# Varying a nanobody against a Paraburkholderia phage-related protein

The surface this nanobody covers on its target, a phage-related protein from Paraburkholderia, combines an arginine-rich helical face with nearby loops and an N-terminal stretch bearing hydrophobic side chains.

Target: MYKISNVKPLAFCGSALTDLKRFPEKTRNEAGRQLRRVQHGLDPHNWKPMNPVGPGVREIRIRDEHGAFRVLYAASIRNAIHVLHCFKKKTEKTAFTDLSLARQRYRAALIQEESEL

Starting nanobody: EVQLLESGGGEVQPGGSLRLSCAASGFTFSTGDMSWYRQAPGKQREWVSTIDDSGRTDYAESVKGRFTISRDNAKNTLYLQMSSLRAEDTAVYYCAATRPYRIIGGFYIIPPADYWGQGTLVTVKP

Folding the sequences together gives this model.
């Protein structure tokens, strides 16, 4: 296993990795490519800030024949990319639940960073 | 069995140019992401550039504007055109491949690629 000096590691919060694996195959592959861009210090091709979840949180946006999918992440916590939540976009009610989960995971990641200092 | 074989390394003066090649075999080249990495003596390996299966390219800030990654799917070959070379570009350059559907996880160490070549040495004289 090689350490790469200009690449940040990924950390998947809670069930985020399992949820990402449940995306349709093509969608999952594109999400991985976008996350690899973020690891390299680049922006995703299509993203929005997600301030309601927390400062520096971003939403990767993927749309294909299977629907609209979202990957919420934070790059501002320590020297790692925290993948907070991966989901298929649904109604506004579902979006509120997704935001609440992502916010909870964001706060948990901050607490873990403090304890490791 | 997957094989990646780099070539084109050598000595060059500052400001010069080199073109690296990587011949790939043992997998479906046209569907994989391909990358270049480099490792200078005594330093950690670093990512240089990536090209995906749709032709989208990304570059490390240190080489942006000077290096160009490309691929020829008919020849199963990855290229790195290097220009305006500097002493800090001296390194062993590695060709790397990532399978489709690869997801990199973990807090601390992330596998950058599934397959690696043996490397080709580029020396930029002081």
């Amino acid at each position: 296993m090689y350490k790469i000096s200009n690449v940040k590691p990924l950390a998947f919060c809670g069930s985020a990795l399992t949820d990402l694996k449940r995306f349709p195959e093509k969608t999952r592959n594109e999400a991985g490519r976008q996350l690899r861009r973020v690891q390299h210090g680049l922006d995703p091709h299509n993203w929005k800030p997600m301030n309601p979840v927390g400062p520096g949180v971003r939403e990767i946006r993927i749309r294909d024949e299977h629907g609209a999918f979202r990957v919420l992440y934070a790059a501002s916590i320590r020297n790692a990319i925290h993948v907070l939540h991966c989901f298929k976009k649904k109604t506004e009610k579902t979006a509120f639940t997704d935001l609440s989960l992502a916010r909870q995971r964001y706060r948990a990641a901050l607490i873990q960073e403090e304890s490791e200092l | 069995e997957v094989q990646l074989l780099e070539s084109g390394g050598g000595e060059v003066q500052p400001g010069g140019s080199l073109r690296l090649s990587c011949a790939a075999s043992g997998f479906t080249f046209s569907t994989g992401d391909m990358s270049w990495y480099r490792q200078a003596p005594g330093k950690q390996r670093e990512w240089v550039s990536t090209i995906d299966d749709s032709g989208r390219t990304d570059y490390a800030e240190s080489v942006k504007g000077r290096f160009t990654i490309s691929r020829d799917n008919a020849k199963n070959t990855l290229y790195l055109q290097m220009s305006s070379l500097r002493a800090e570009d001296t390194a062993v350059y590695y060709c790397a491949a990532t399978r489709p559907y690869r997801i990199i996880g973990g807090f601390y160490i992330i596998p950058p690629a599934d397959y690696w070549g043996q490397g080709t040495l580029v020396t930029v004289k002081p």

Numbering is sequential along each chain and follows no antibody scheme. All structures and binding outcomes here are computed rather than measured. Each mutant is made from the current lead, which at first is the starting nanobody.

## 1. F107Y

Is predicted binding preserved, improved, or reduced following F107Y in CDR3?

It is preserved, and the current lead stays. The binder's F107 rests against target A11, H82 and Q112, whereas tyrosine only grazes target F12. That packing appears to be dispensable.

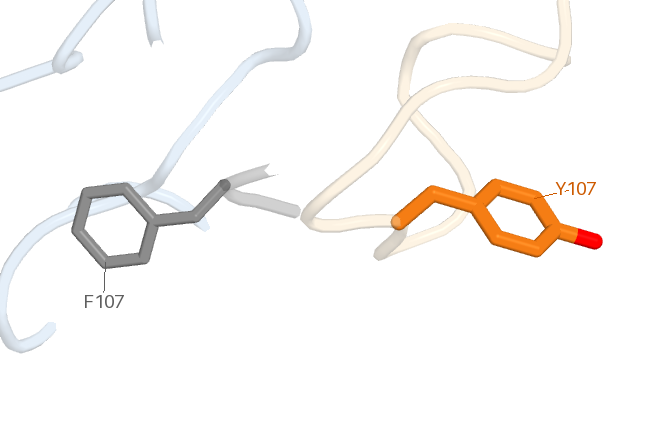
F107Y, with the old binder laid onto the new pose, the old side chain gray and the new orange; target residues, blue in other close-ups, are too distant to be drawn. In every panel, a dashed line is a polar contact in that particular model; only those that persist from model to model count as bonds in the text.

## 2. D58V

Is the interaction likely to be reinforced by D58V in CDR2?

No, it is likely undermined. The binder's D58 lies against target R37 and L42 and forms a salt bridge with R37. The mutant cannot be placed reliably, so its contacts are unknown. A branched, nonpolar side chain may fit poorly beside that arginine.

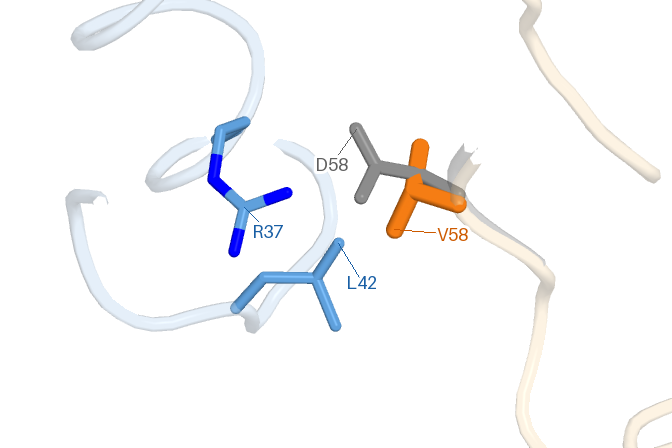
D58V, laid onto the earlier design's pose, with target R37 and L42.

## 3. Y101P

Does Y101P in CDR3 bring about stronger predicted binding than that of the current lead?

No, the two are predicted to bind about equally. The tyrosine brushes target E25, R28 and N29, while proline sits against target G32. Exchanging those light contacts for a small packing contact brings no clear benefit, and the edit is set aside.

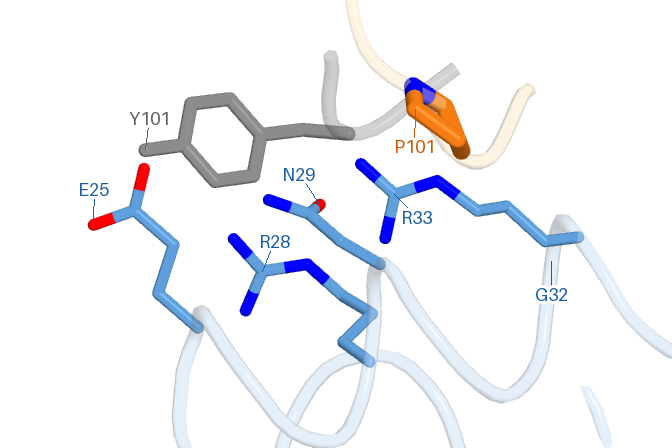
Y101P with target E25, R28, N29, G32 and R33.

## 4. D33T

Following D33T in CDR1, is modelled binding preserved, improved, or reduced?

It is reduced. The binder's D33 forms a salt bridge with target R33, and the threonine mutant has no dependable placement. Threonine can hydrogen-bond but carries no charge, which suggests that this position needs its carboxylate.

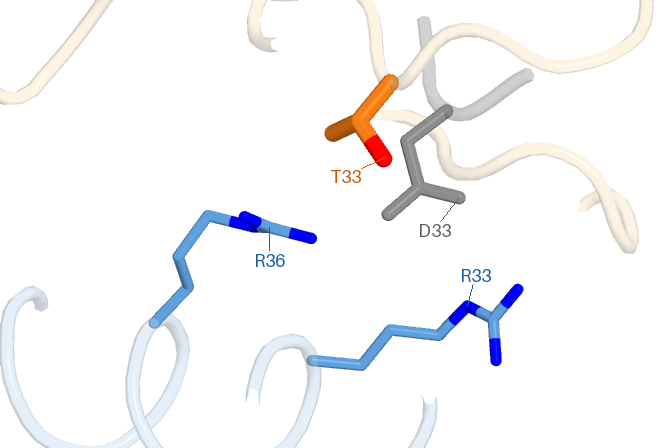
D33T with target R33 and R36.

## 5. D53S

Is D53S in CDR2 likely to reinforce the interaction?

Yes, it is likely reinforced, and this mutant becomes the current lead. A salt bridge to target R33 gives way to a hydrogen bond with the same residue, and binder Y108 gains packing against target L17. Since binder D33 already pairs with that arginine, a small neutral partner may serve better than a second carboxylate, which is costly to strip of water.

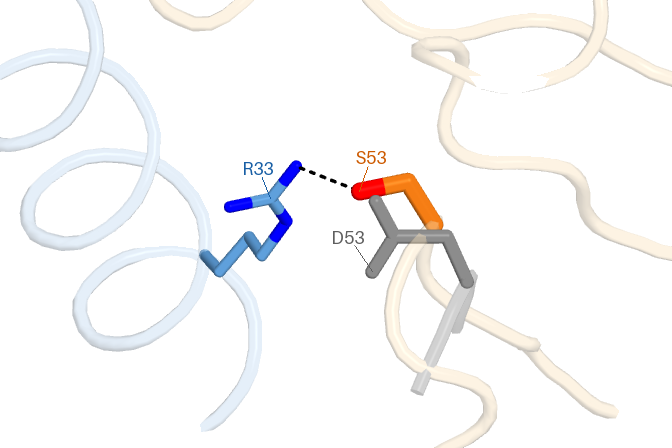
D53S with target R33.

## 6. T50V

Does T50V in CDR2 give stronger predicted binding than the current lead?

No, predicted binding weakens. The binder's T50 only skims target H40, and the mutant's position on the target is uncertain. Valine has nearly the same shape, with a methyl in place of the hydroxyl, so the hydroxyl may matter, although the contacts do not show how.

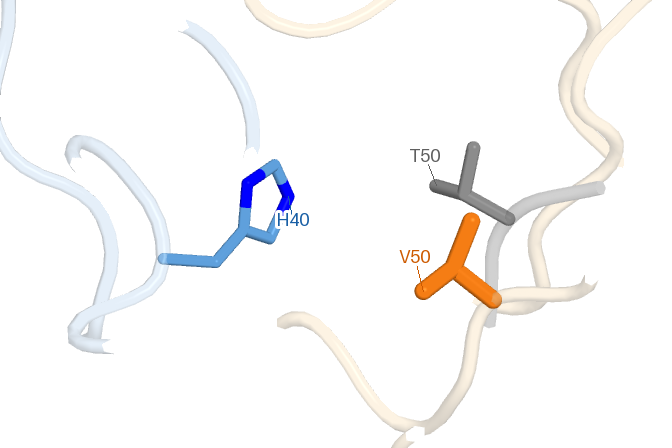
T50V with target H40.

## 7. Y101D

Is computed binding preserved, improved, or reduced following Y101D in CDR3?

It is greatly improved, and Y101D joins D53S in the current lead. The tyrosine lightly touches target F12, L20, R28 and R36, while aspartate has no lasting partner. The binder shifts: its I103 gains target G32 and leaves L17, and its Y108 and I109 lose target L17 and P9, respectively.

Direct contacts do not explain the gain. Proline brought no benefit here in the starting design, so removing the ring is probably not enough. A negative charge may suit the arginine-rich face or favor a different loop shape.

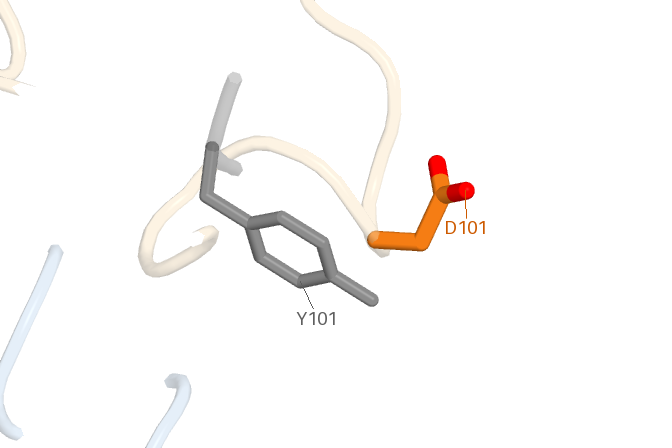
Y101D, with the old binder laid onto the new pose and no target residue near enough to draw.

## 8. G106Y

Is the interaction likely to be reinforced by G106Y in CDR3?

No, it is likely left as is, and the current lead stands. Glycine makes no consistent contact, and tyrosine only just reaches target L10. An aromatic ring probably adds little without a surface to bury itself against.

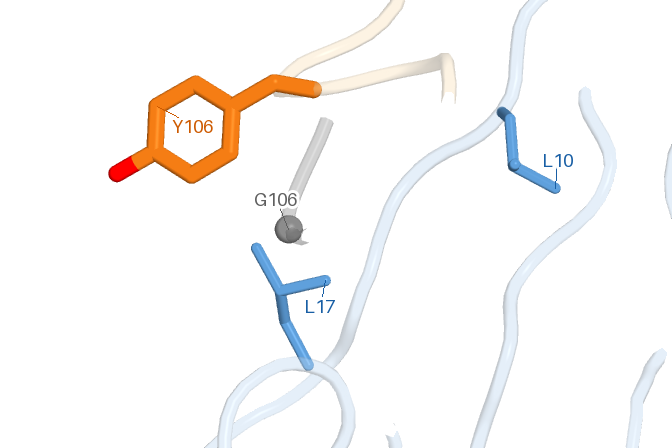
G106Y with target L10 and L17, the old binder laid onto the new pose.

## 9. D58G and I103L

Do D58G in CDR2 and I103L in CDR3 together bring about stronger predicted binding?

No, predicted binding roughly matches the current lead, and neither edit is kept. Glycine loses the salt bridge and only grazes target R37 and L42. Leucine keeps isoleucine's contact with target R33 but not with G32.

Elsewhere, binder W47 gains packing against target L42, binder T57 a backbone hydrogen bond to target R37, and binder P111 contact with target M1. These may offset the losses. At least in this pairing, the salt bridge at position 58 seems replaceable.

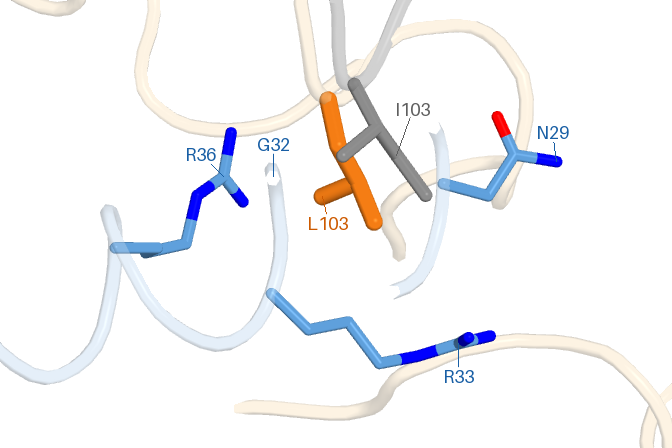
I103L with target N29, G32, R33 and R36.

## 10. R56Y

Is predicted binding preserved, improved, or reduced after R56Y in CDR2?

It is reduced. The binder's R56 forms a salt bridge with target E30 and leans on H45, while lying near the like charge of target R33. Tyrosine packs against R33 and H45 but loses the bridge. Binder Y108 gains target F12, and binder Q44 loses target K3. The pairing with E30 seems worth more than relief from the nearby repulsion.

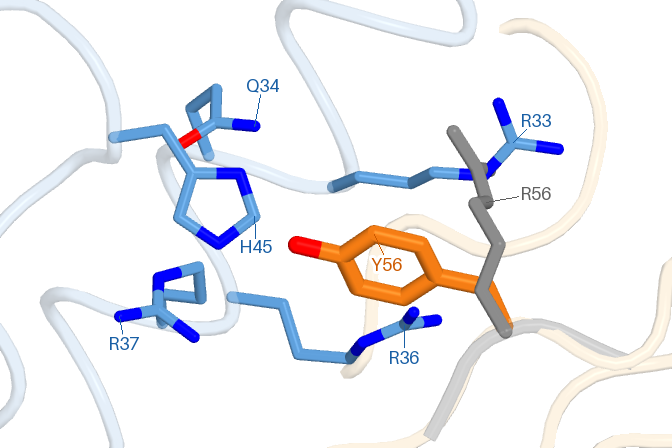
R56Y with target R33, Q34, R36, R37 and H45, the old binder laid onto the new pose.

## 11. D58W

Is D58W likely to reinforce the interaction?

No, it is likely undermined severely. Tryptophan keeps the packing against target R37 and L42 and reaches D43, but cannot form the salt bridge. Binder T98 and the backbone of P111 gain contacts with target R36, while binder Q44 loses target K3.

Added contacts evidently need not mean a better fit. Because the glycine-containing mutant tolerates losing the bridge, tryptophan's bulk is a plausible part of the problem.

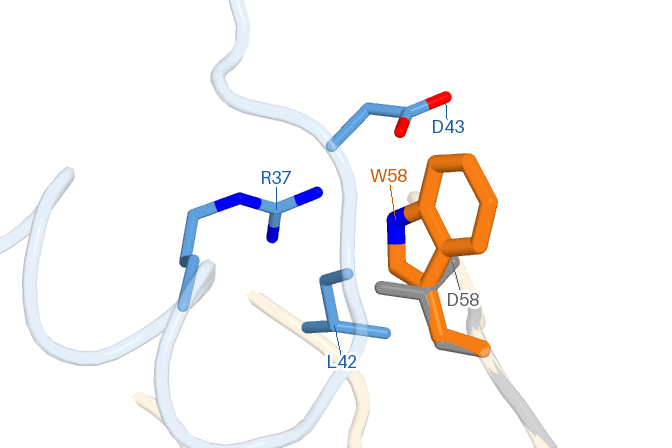
D58W with target R37, L42 and D43, the old binder laid onto the new pose.

## 12. G106E and Y108M

Do G106E and Y108M in CDR3 yield stronger modelled binding than the current lead?

No, modelled binding is about the same, and both edits are set aside. Glutamate brushes target K21, where glycine had no stable partner. Methionine skims target L10, as tyrosine did, and also F12. Binder Q44 loses target K3. Both edited positions appear peripheral.

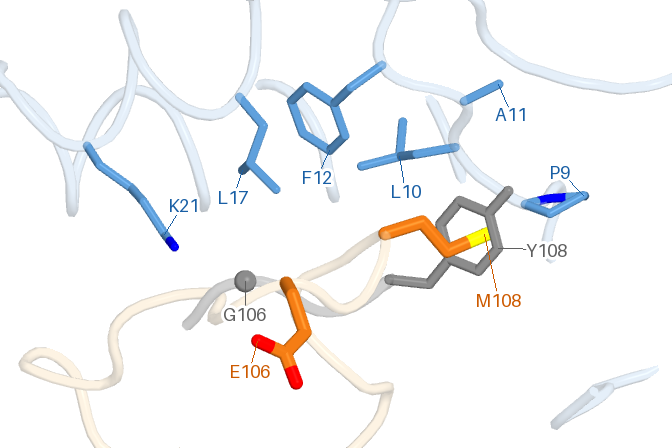
G106E and Y108M with target P9, L10, A11, F12, L17 and K21.

## 13. G106L

Is expected binding preserved, improved, or reduced following G106L?

It is preserved, leaving the current lead in place. Neither glycine nor leucine holds a contact with the target, although binder P111 gains a backbone hydrogen bond to target R36. Position 106 accepts aromatic, acidic and aliphatic side chains, probably because none engages the surface much.

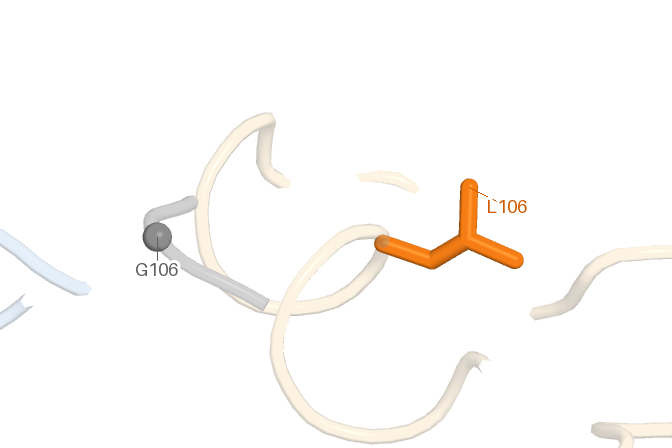
G106L, with the old binder laid onto the new pose and no target residue near enough to draw.

## 14. R56K and D58E

Is the interaction likely to be reinforced by R56K together with D58E?

No, it is likely undermined by a wide margin, even though both charges are conserved. Lysine loses arginine's contacts with target E30 and H45. Glutamate retains the bridge to target R37 and the packing against R37 and L42. Binder T98 and I109 gain target R36 and P9, respectively, while binder Q44 and I103 lose target K3 and G32.

Lysine may lack the reach of arginine's broad guanidinium group, or the longer glutamate may displace the loop. Neither edit is tested alone, so the cause remains open.

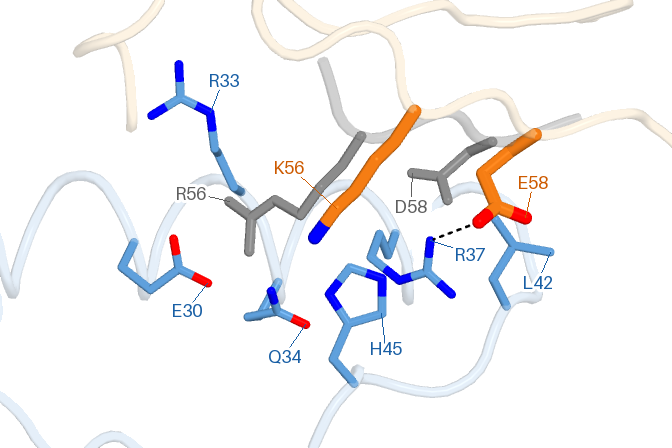
R56K and D58E with target E30, R33, Q34, R37, L42 and H45.

## 15. D58R and I103L

Do D58R and I103L bring about stronger predicted binding than that of the current lead?

No, predicted binding weakens sharply. In the current lead, D58 meets target R37 and L42, and I103 meets target G32 and R33. The mutant yields no trustworthy arrangement to compare. Since I103L is tolerated alongside D58G, the difference points to arginine at position 58, which would put both bulk and positive charge beside target R37.

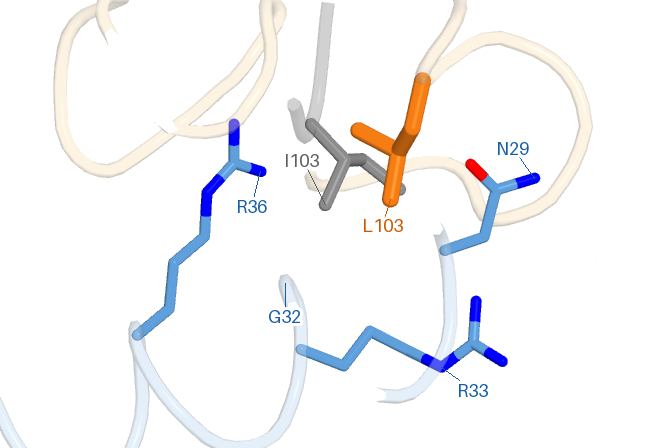
I103L with target N29, G32, R33 and R36.

## 16. I103T and P111T

Is predicted binding preserved, improved, or reduced following I103T and P111T in CDR3?

It is improved, and both edits enter the current lead. Binder position 103 moves from target G32 and R33 to lie against K21 and R28. Position 111 has no persistent contact before or after. A smaller, polar residue may suit those basic neighbors, while replacing proline may let the loop relax, but neither edit can be credited separately.

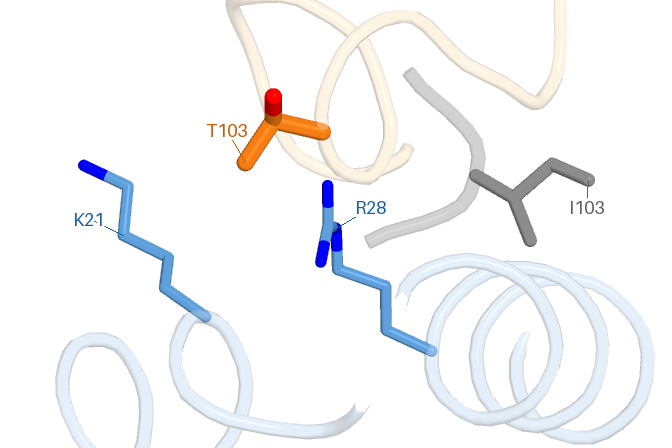
I103T with target K21 and R28, the old binder laid onto the new pose.

## What this target wants from a binder

The best design overall carries D53S, Y101D, I103T and P111T. It is predicted to bind far better than the start, with moderate confidence in its modelled interface.

Final nanobody: EVQLLESGGGEVQPGGSLRLSCAASGFTFSTGDMSWYRQAPGKQREWVSTIDSSGRTDYAESVKGRFTISRDNAKNTLYLQMSSLRAEDTAVYYCAATRPDRTIGGFYIITPADYWGQGTLVTVKP

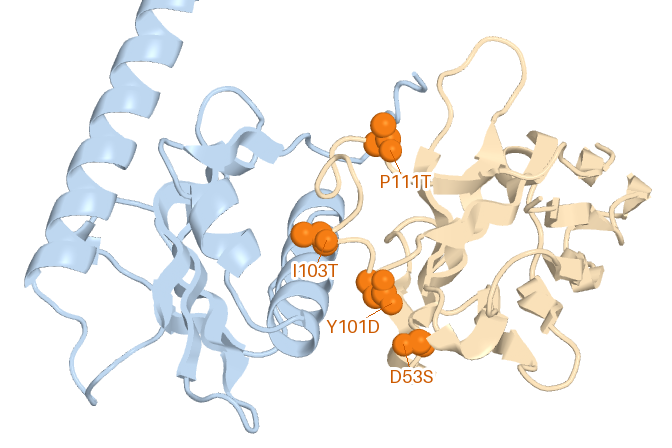
The whole final complex, with the target pale blue, the binder pale orange and the side chains that differ from the start as orange spheres.

Along the helical face, the predictions favor precisely placed polar partners. Binder D33 forms salt bridges with target R33 and R36, while a small, neutral S53 hydrogen-bonds to target R33. Binder R56 pairs with target E30, and binder D58 with target R37.

The framework covers the target's N-terminal stretch, though no edit tests these contacts. Binder Y37, R45 and W116, helped by P112 of CDR3, pack around target Y2 and I4. Binder R45 and W47 add backbone hydrogen bonds with target S5 and N6.

In CDR3, the predictions favor aspartate at 101 and the threonine pair at 103 and 111. Hydrophobic packing comes from binder I104 against target L20 and R28, and from binder I109 against target L10 and G32. The edits tried at 106 to 108 make little difference.

The predictions argue against threonine at binder position 33, valine at 50, tyrosine at 56, and valine, tryptophan or arginine at 58. They also disfavor R56K with D58E, suggesting that this surface asks for matching length and shape as well as charge.